# Shaping an Antibody Against a Phage Protein

An aspartate sits in a loop of a phage protein from Eubacteriales, beside a helical surface that mixes charged and hydrophobic side chains. This was the target site for an antibody Fv. All structures and binding outcomes described here were computed, not measured.

Target: MIETVILEYLNQNLDVPVYMERPEKDIGEFVVLEKLGAGRTDHITKATFALQSFGNTLFRAAEINEEVKAAMDDLILLTEISRSQLNSDYNYTDTEKKRYRYQAVYDVTHY

Starting design: VH: QVQLQQSGPELEKPGASVKISCKASGYIFTRFDINWVKQSHGKSLEWIGLIKPESGSTSYNQKFRGKATLTVDKSSSTAYMDLLSLTSEDSAVYFCARQSKLDNSFSYWGSGTPVTVSS VL: DIELTQSPAIMSASPGEKVTMTCSASSSVNSVHWYQQKSGTSPKRWIYDTKYLYSGVPGRFSGSGSGNSYSLTISSVEAEDDATYYCQQFDSLPATFGSGTKVEIK

A model of the two together, with the target as the first chain:
């Protein structure tokens, strides 16, 4: 699965842990990788991913988001990936659980 | 699995030189600065300097200018430290470490390279 | 150069005791980092930016401080906490480390 390839890459190239679901202990700084959807034409798949950066402050969440975007921009160094493009990013603070969060949405094309 | 694999123990005579290697694996080598740290007698830690692998740019602790030289080989994802004109004061364990881009802490440390300078 | 002075140099504690060690900077810094080192091993990042625990660090550890004065506290020590703890600043070059606090668990 391409999401596990991306997960491993991010864990190796970021200084915070990356998960595919929000951890049970929702404290500290981390990233959640979520596949939002995918479509395939011939042997080429286009997938959309959300990268949610959780910080202990809003500024830290924004800093983590910048590092996530830099790492995702370099995803094309992986042979499985032909395109990785930022769709959008924004402050996505979880006001219900009072957790600072930024979200980056990436469009990824892969084989 | 991010790893910083350092070269093995060195035993040298005063006046000699030694080259310590730090091979990075499991991440994009050019994305993170590599720092070098001296640990004397299993106690005090001293920052020697850093190298930015992409550019080869270095920053040294003034105490180690002329003693240590930092280089990288991007094609092998390896950082190097040369220690010149060894004395007994250079006997220590030397670590390489990957610097966090978020807070400048050292997130991954090499295995350490013991250097012993005999009299 | 910013000198970091750690105190005490060595301390003993029994399991379940609370311990606190300090790191004093010769000039004000924005934050310090803490590393744990066990005998014969490499240091590990333990606490970053004064108070945030690295992933996998037990919750009994905490950090605090500002300006010139910083501390690391273990609320209830366990045998595995037997190690040397180093503070570090990297606000100003050269980066500097404290001399370490060795915690011995009896």
């Amino acid at each position: 699965m391409i999401e596990t390839v991306i997960l491993e890459y991010l864990n190796q190239n970021l200084d915070v842990p990356v998960y595919m679901e929000r951890p049970e202990k929702d404290i500290g700084e981390f990233v959640v990788l979520e596949k939002l959807g995918a479509g395939r034409t011939d042997h080429i798949t286009k997938a959309t991913f959300a990268l949610q950066s959780f910080g202990n402050t809003l500024f830290r969440a924004a800093e983590i988001n910048e590092e996530v975007k830099a790492a995702m921009d370099d995803l094309i160094l992986l042979t499985e990936i032909s395109r990785s493009q930022l769709n959008s990013d924004y402050n996505y603070t979880d006001t219900e659980k009072k957790r600072y969060r930024y979200q980056a949405v990436y469009d990824v094309t892969h084989y | 699995q991010v790893q910083l694999q350092q070269s093995g123990p060195e035993l040298e005579k005063p006046g000699a030189s030694v080259k310590i290697s730090c091979k990075a694996s499991g991440y994009i080598f050019t994305r993170f600065d590599i720092n070098w740290v001296k640990q004397s007698h299993g106690k005090s830690l001293e920052w020697i300097g850093l190298i930015k692998p992409e550019s080869g740019s270095t920053s040294y602790n003034q105490k180690f200018r002329g003693k240590a030289t930092l280089t990288v080989d991007k094609s092998s994802s390896t950082a190097y430290m040369d220690l010149l004109s060894l004395t007994s004061e250079d006997s220590a364990v030397y670590f390489c470490a990957r610097q966090s881009k978020l807070d400048n802490s050292f997130s991954y440390w090499g295995s350490g390279t013991p250097v012993t300078v005999s009299s | 150069d910013i000198e970091l002075t750690q105190s005490p140099a060595i301390m003993s504690a029994s399991p379940g005791e609370k311990v606190t060690m300090t790191c004093s900077a010769s000039s004000s810094v924005n934050s310090v980092h803490w590393y744990q080192q066990k005998s014969g091993t490499s240091p590990k990042r333990w606490i970053y930016d004064t108070k945030y625990l690295y992933s996998g660090v037990p919750g009994r550890f905490s950090g605090s401080g500002s300006g010139n004065s910083y501390s690391l506290t273990i609320s209830s020590v366990e045998a595995e906490d037997d190690a040397t703890y180093y503070c570090q600043q990297f606000d100003s070059l050269p980066a500097t480390f404290g001399s370490g606090t060795k915690v011995e668990i009896k």

Numbering runs sequentially along each chain rather than following an antibody scheme. Binder residues are labelled heavy-chain or light-chain. Each trial was built on, and compared with, the best design so far, called the working design.

## Trial 1: Heavy-chain Y108L

Heavy-chain Tyr108, in CDR-H3, only grazed target Asn11. For binding, Y108L was predicted to be roughly neutral. Leucine made no lasting contact, and the ring had probably contributed little. The working design stayed unchanged.

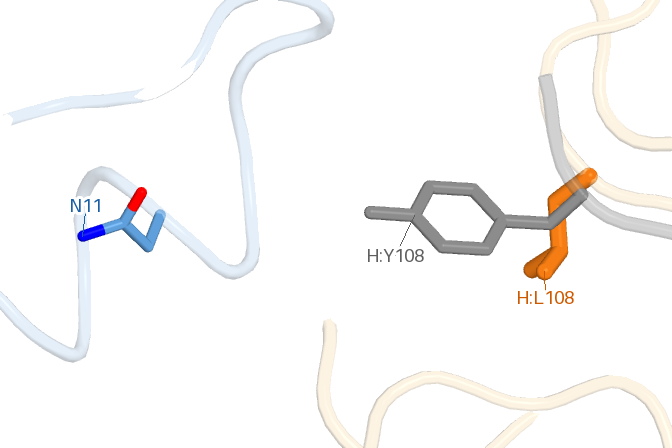
Heavy-chain Y108L near target Asn11, with the old side chain gray, the new one orange and target residues blue. Only one of the repeated predictions is pictured each time, with dashes for its possible hydrogen bonds; the text counts only contacts that most of the models share.

## Trial 2: Heavy-chain N104G and light-chain S55W

Heavy-chain Asn104, in CDR-H3, had no steady target contact, while light-chain Ser55, in CDR-L2, rested against target Pro17. After these mutations, the modelled binder held on more tightly, and both were kept. Tryptophan also lay against Pro17, and glycine stayed clear of the target. A broad aromatic face suits a proline ring, but neither mutation was tested alone.

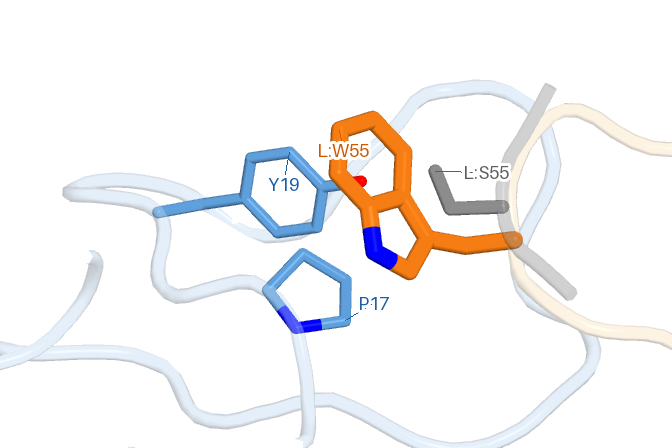
Light-chain S55W with target Pro17 and Tyr19.

## Trial 3: Heavy-chain G26Y

Heavy-chain Gly26, in CDR-H1, brushed target Gln12. The G26Y variant's predicted grip was tighter than before, and it became the working design. Tyrosine itself still only brushed Gln12, but heavy-chain Ile28 gained packing against target Asn13. Replacing a flexible glycine may have settled the loop.

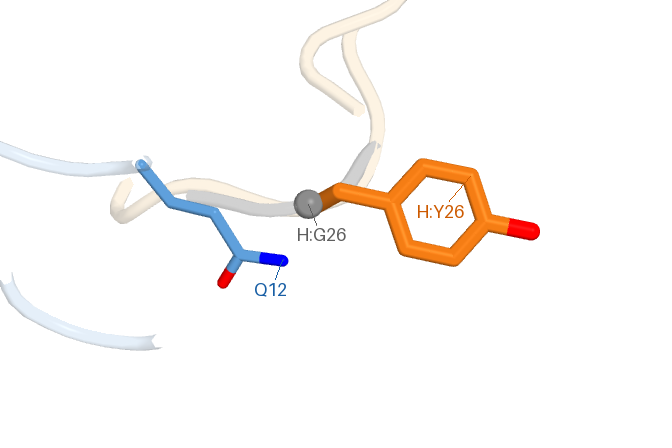
Heavy-chain G26Y beside target Gln12.

## Trial 4: Heavy-chain L102I

Heavy-chain Leu102, in CDR-H3, packed against the target's helical Glu63, Ile64 and Glu67. Introducing L102I lowered predicted binding, and it was dropped. Isoleucine retained Ile64 and Glu67 but exchanged Glu63 for target Arg60, which its backbone also hydrogen-bonded. The two side chains are equal in size, so branching nearer the backbone probably fitted less well.

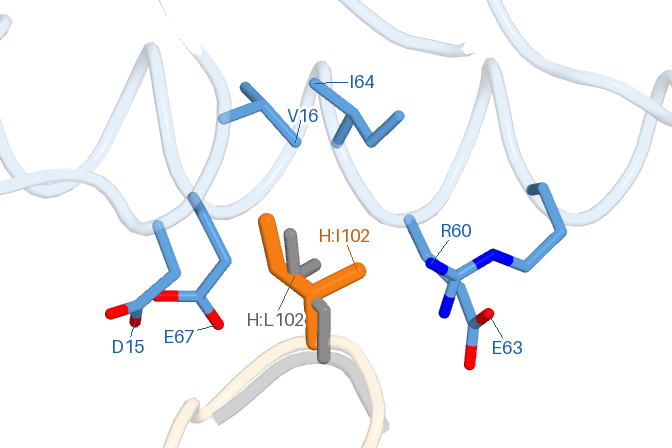
Heavy-chain L102I among target Arg60, Glu63, Ile64 and Glu67.

## Trial 5: Heavy-chain S107V

Heavy-chain Ser107, in CDR-H3, hydrogen-bonded to target Asp15. Modelled in the complex, the S107V variant seemed a weaker binder and was discarded. Valine, lacking a hydroxyl, merely grazed Asp15. Hydrogen bonds from heavy-chain Arg98 and light-chain Arg45 to the backbone of target Leu14 and Asp15, respectively, also disappeared, suggesting that serine supported a wider polar network.

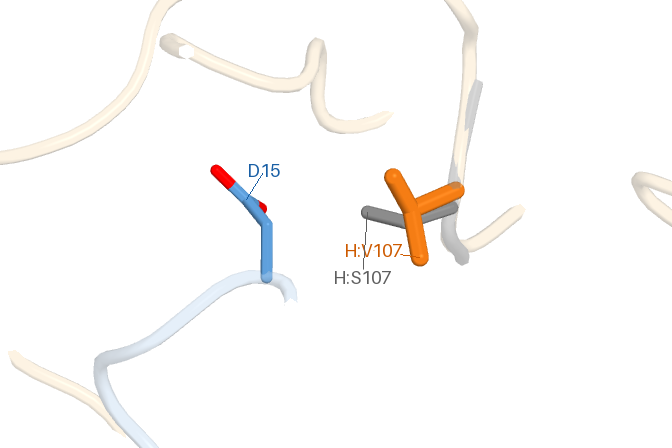
Heavy-chain S107V next to target Asp15.

## Trial 6: Heavy-chain R98Y and light-chain Y52M

Heavy-chain Arg98, in CDR-H3, formed a salt bridge with target Asp15 and hydrogen-bonded to the backbone of target Gln12 and Leu14. Light-chain Tyr52, in CDR-L2, leaned on target Asn56. The pair was expected to make binding much weaker and was rejected. No reliable pose emerged. Losing the charge opposite Asp15 was a plausible cause, though Y52M may have contributed.

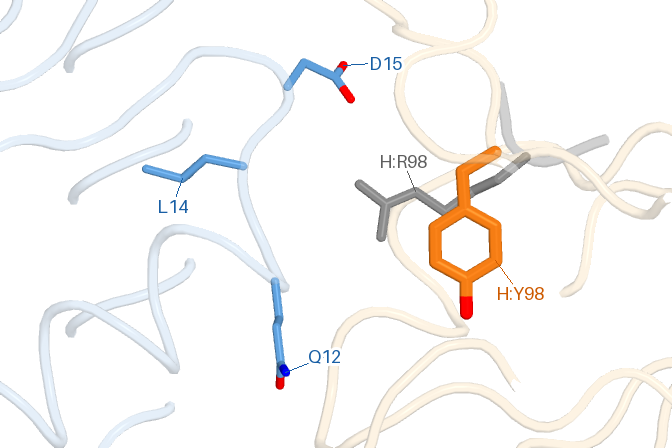
Heavy-chain R98Y with target Gln12, Leu14 and Asp15.

## Trial 7: Light-chain D49Y

Light-chain Asp49, in CDR-L2, formed a salt bridge with target Arg60. As far as predicted binding went, D49Y was beneficial, and it joined the working design. Tyrosine packed against Arg60, which also lost its salt bridge with heavy-chain Asp103. Heavy-chain Leu102 traded target Glu63 for Val16, and heavy-chain Arg98 released target Leu14. Aromatic rings pair well with arginine's flat, charged end, and this may have outweighed the lost bridges.

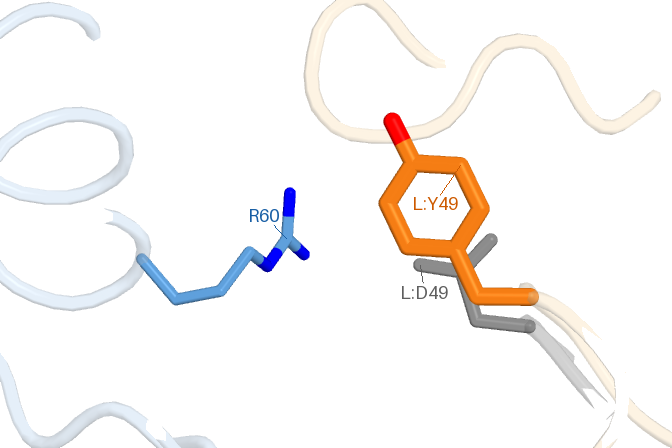
Light-chain D49Y beside target Arg60.

## Trial 8: Heavy-chain K52Y

Heavy-chain Lys52, in CDR-H2, had no persistent target contact. After K52Y, the binder was predicted to hold on far more loosely than the working design, which was retained. Tyrosine made no steady contact either, so the contacts left the loss unexplained.

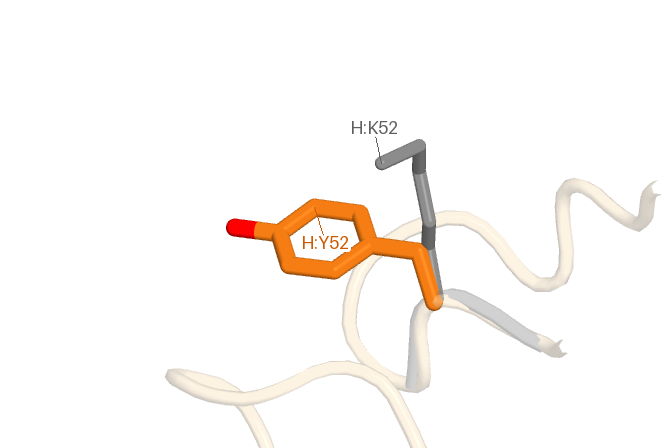
Heavy-chain K52Y, with no target residue close enough to draw.

## Trial 9: Light-chain Y52Q

Light-chain Tyr52 lay against target Asn56. The Y52Q variant's computed grip was about as tight as before, and it was not adopted. Glutamine hydrogen-bonded to Asn56, while light-chain Trp55 switched from hydrogen bonding to packing with target Tyr19. A polar contact apparently compensated for the ring.

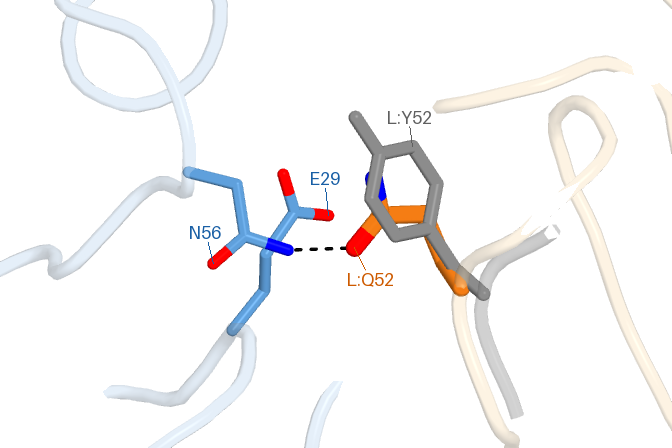
Light-chain Y52Q with target Glu29 and Asn56.

## Trial 10: Heavy-chain D103N and light-chain K51S

Heavy-chain Asp103, in CDR-H3, now only skimmed target Arg60, and light-chain Lys51, in CDR-L2, had no steady contact. Introducing both mutations raised predicted binding, and they were carried forward.

Neither position gained a contact. Elsewhere, heavy-chain Ser100 hydrogen-bonded to target Asp15, and light-chain Tyr48 and Tyr52 packed against target Glu29. Heavy-chain Lys101 lost its salt bridge with target Glu67, while heavy-chain Leu102 and light-chain Arg45 lost contacts with Asp15. The benefit was probably indirect and could not be assigned to either mutation.

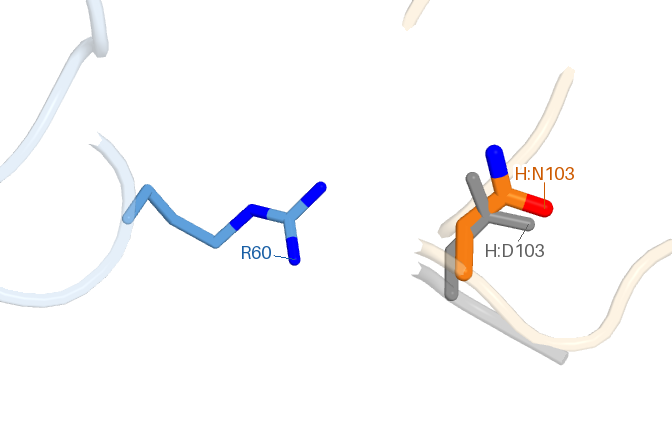
Heavy-chain D103N near target Arg60.

## Trial 11: Light-chain Y52F and Y54M

Light-chain Tyr52 packed against target Glu29 and Asn56, while light-chain Tyr54, in the same loop, grazed target Asp15. The modelled variant seemed a much weaker binder and was set aside. Its placement was uncertain. Both mutations removed hydroxyls near polar target residues, but their effects could not be separated.

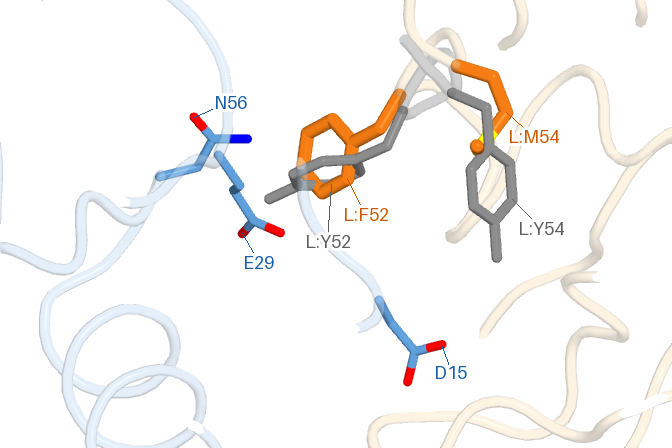
Light-chain Y52F and Y54M with target Asp15, Glu29 and Asn56.

## Trial 12: Heavy-chain R31L and light-chain Y48H

Heavy-chain Arg31, in CDR-H1, formed a salt bridge with target Asp74, packed against Ala71 and hydrogen-bonded to the Ala70 backbone. Light-chain Tyr48, in the framework, hydrogen-bonded to and packed against target Glu29. There was reason to expect far weaker binding, and the pair was dropped. No dependable pose was found. Leucine cannot form a salt bridge and histidine has less reach than tyrosine, so either could have been responsible.

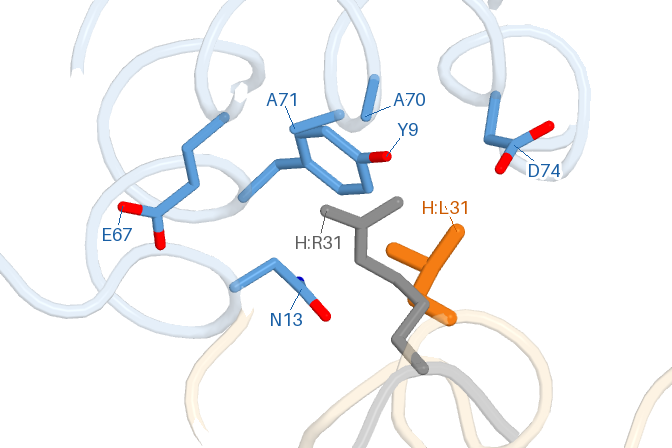
Heavy-chain R31L with target Ala70, Ala71 and Asp74.

## Trial 13: Heavy-chain L102F

Heavy-chain Leu102 nestled against target Val16, Ile64 and Glu67, its backbone hydrogen-bonded to target Arg60. For predicted binding, L102F was strongly detrimental, so leucine stayed. The variant could not be placed with confidence. Phenylalanine is hydrophobic too, but its rigid ring was probably too bulky.

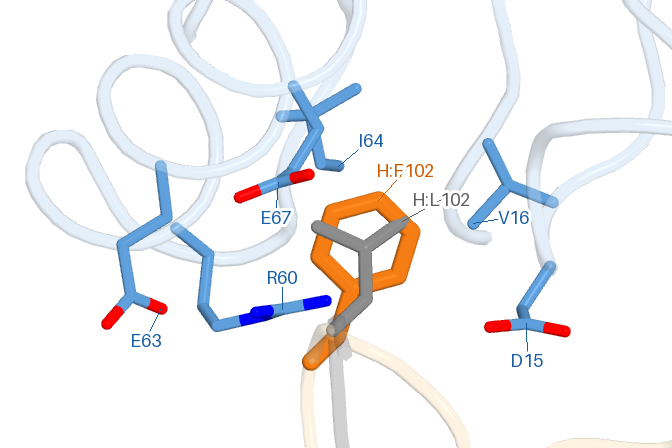
Heavy-chain L102F among target Val16, Arg60, Ile64 and Glu67.

## Trial 14: Heavy-chain F32S and light-chain Y52R

Heavy-chain Phe32, in CDR-H1, rested on target Asn13, and light-chain Tyr52 on target Glu29 and Asn56. After these mutations, the computed hold was far looser, and neither was kept. The pose was unreliable. Serine offers little packing surface, and arginine might have been repelled by nearby target Arg60, but neither explanation was tested separately.

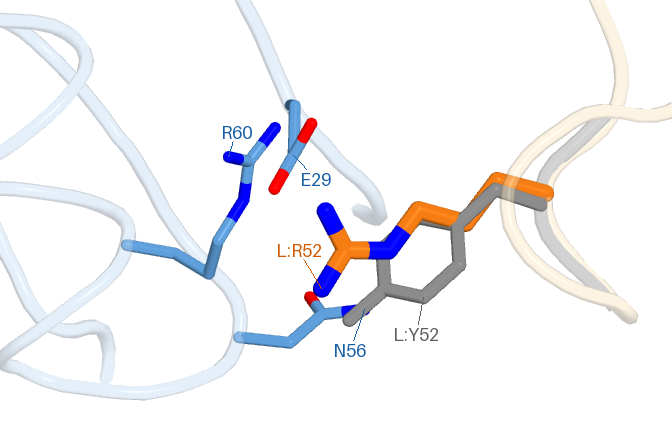
Light-chain Y52R laid onto the earlier design's pose, with target Glu29, Asn56 and Arg60.

## Trial 15: Heavy-chain N103G and light-chain Y54S

Heavy-chain Asn103 lightly touched target Arg60, as light-chain Tyr54 did target Asp15. The variant's predicted grip was much looser, and the working design stood. Neither replacement kept a steady contact. Heavy-chain Leu102 lost its hydrogen bond to Arg60 and its packing with target Glu67, and heavy-chain Ser107 lost its bond to Asp15. One or both original residues may have braced CDR-H3.

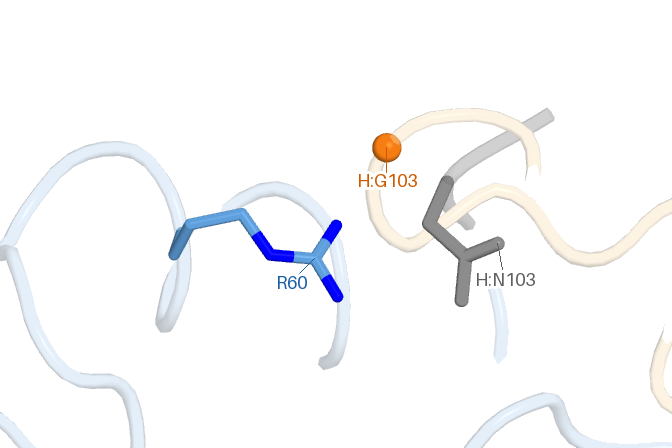
Heavy-chain N103G near target Arg60.

## Trial 16: Heavy-chain L102Y

Heavy-chain Leu102 still lay against target Val16, Ile64 and Glu67. Introducing L102Y sharply lowered predicted binding, and it was rejected. No trustworthy pose resulted. A hydroxyl that could pair with nearby glutamates apparently did not offset the ring's bulk.

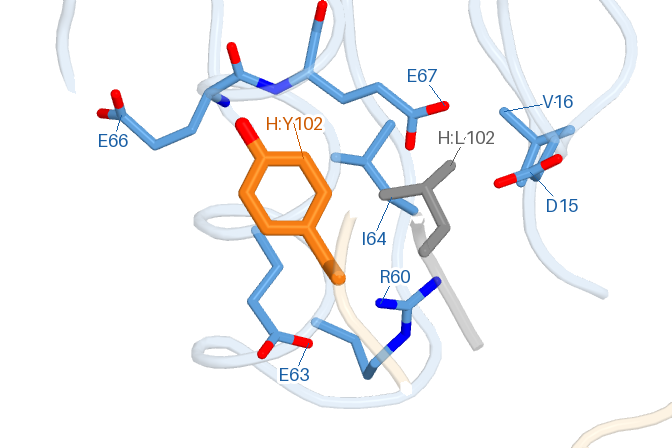
Heavy-chain L102Y among target Val16, Glu63, Ile64 and Glu67.

## Trial 17: Heavy-chain L102W

Tryptophan replaced heavy-chain Leu102 at that same patch of target Val16, Ile64 and Glu67. The modelled variant seemed a far weaker binder and was discarded. Like the other aromatics here, it had no well-defined pose, consistent with limited room.

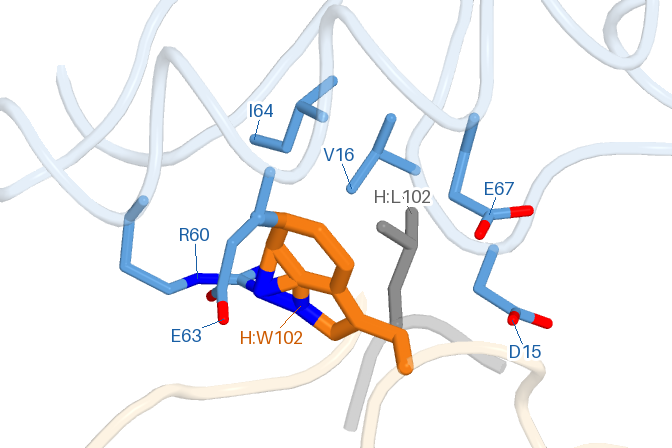
Heavy-chain L102W among target Val16, Arg60, Ile64 and Glu67.

## The final design

The best design came from Trial 10. It carried heavy-chain G26Y, D103N and N104G and light-chain D49Y, K51S and S55W. It was predicted to bind far better than the starting design, with a confidently modelled interface.

Final design: VH: QVQLQQSGPELEKPGASVKISCKASYYIFTRFDINWVKQSHGKSLEWIGLIKPESGSTSYNQKFRGKATLTVDKSSSTAYMDLLSLTSEDSAVYFCARQSKLNGSFSYWGSGTPVTVSS VL: DIELTQSPAIMSASPGEKVTMTCSASSSVNSVHWYQQKSGTSPKRWIYYTSYLYWGVPGRFSGSGSGNSYSLTISSVEAEDDATYYCQQFDSLPATFGSGTKVEIK

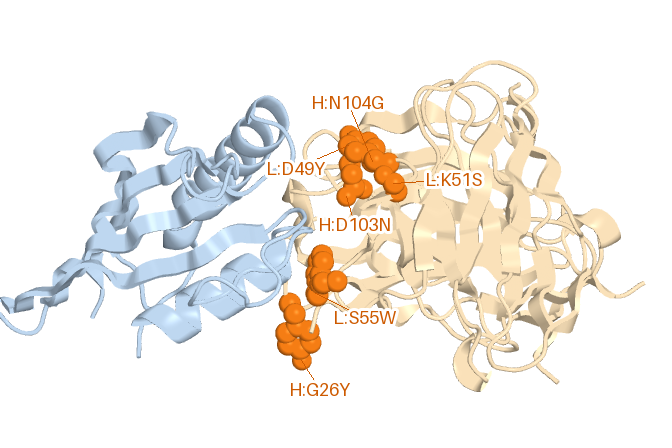
The final complex, with the target pale blue, the binder pale orange and side chains that differ from the start as orange spheres.

## What this target wants

The predictions favored polar partners around target Asp15: the positive charge of heavy-chain Arg98 and the hydroxyls of heavy-chain Ser100 and Ser107. Against target Val16 and Ile64, they favored leucine at heavy-chain position 102. Target Arg60 was better served by light-chain Tyr49 than by aspartate, and tyrosine was preferred to glycine at heavy-chain position 26.

The favored design also paired heavy-chain Arg31 with target Asp74, heavy-chain Phe32 with target Asn13, light-chain Tyr48 with target Glu29, and light-chain Trp55 with target Pro17, although these were changed only in combinations. Light-chain position 52 tolerated tyrosine or glutamine.

The predictions argued against isoleucine or aromatics at heavy-chain position 102 and valine at heavy-chain position 107. They also cautioned against assuming that residues with little target contact, such as heavy-chain Lys52, are free to change.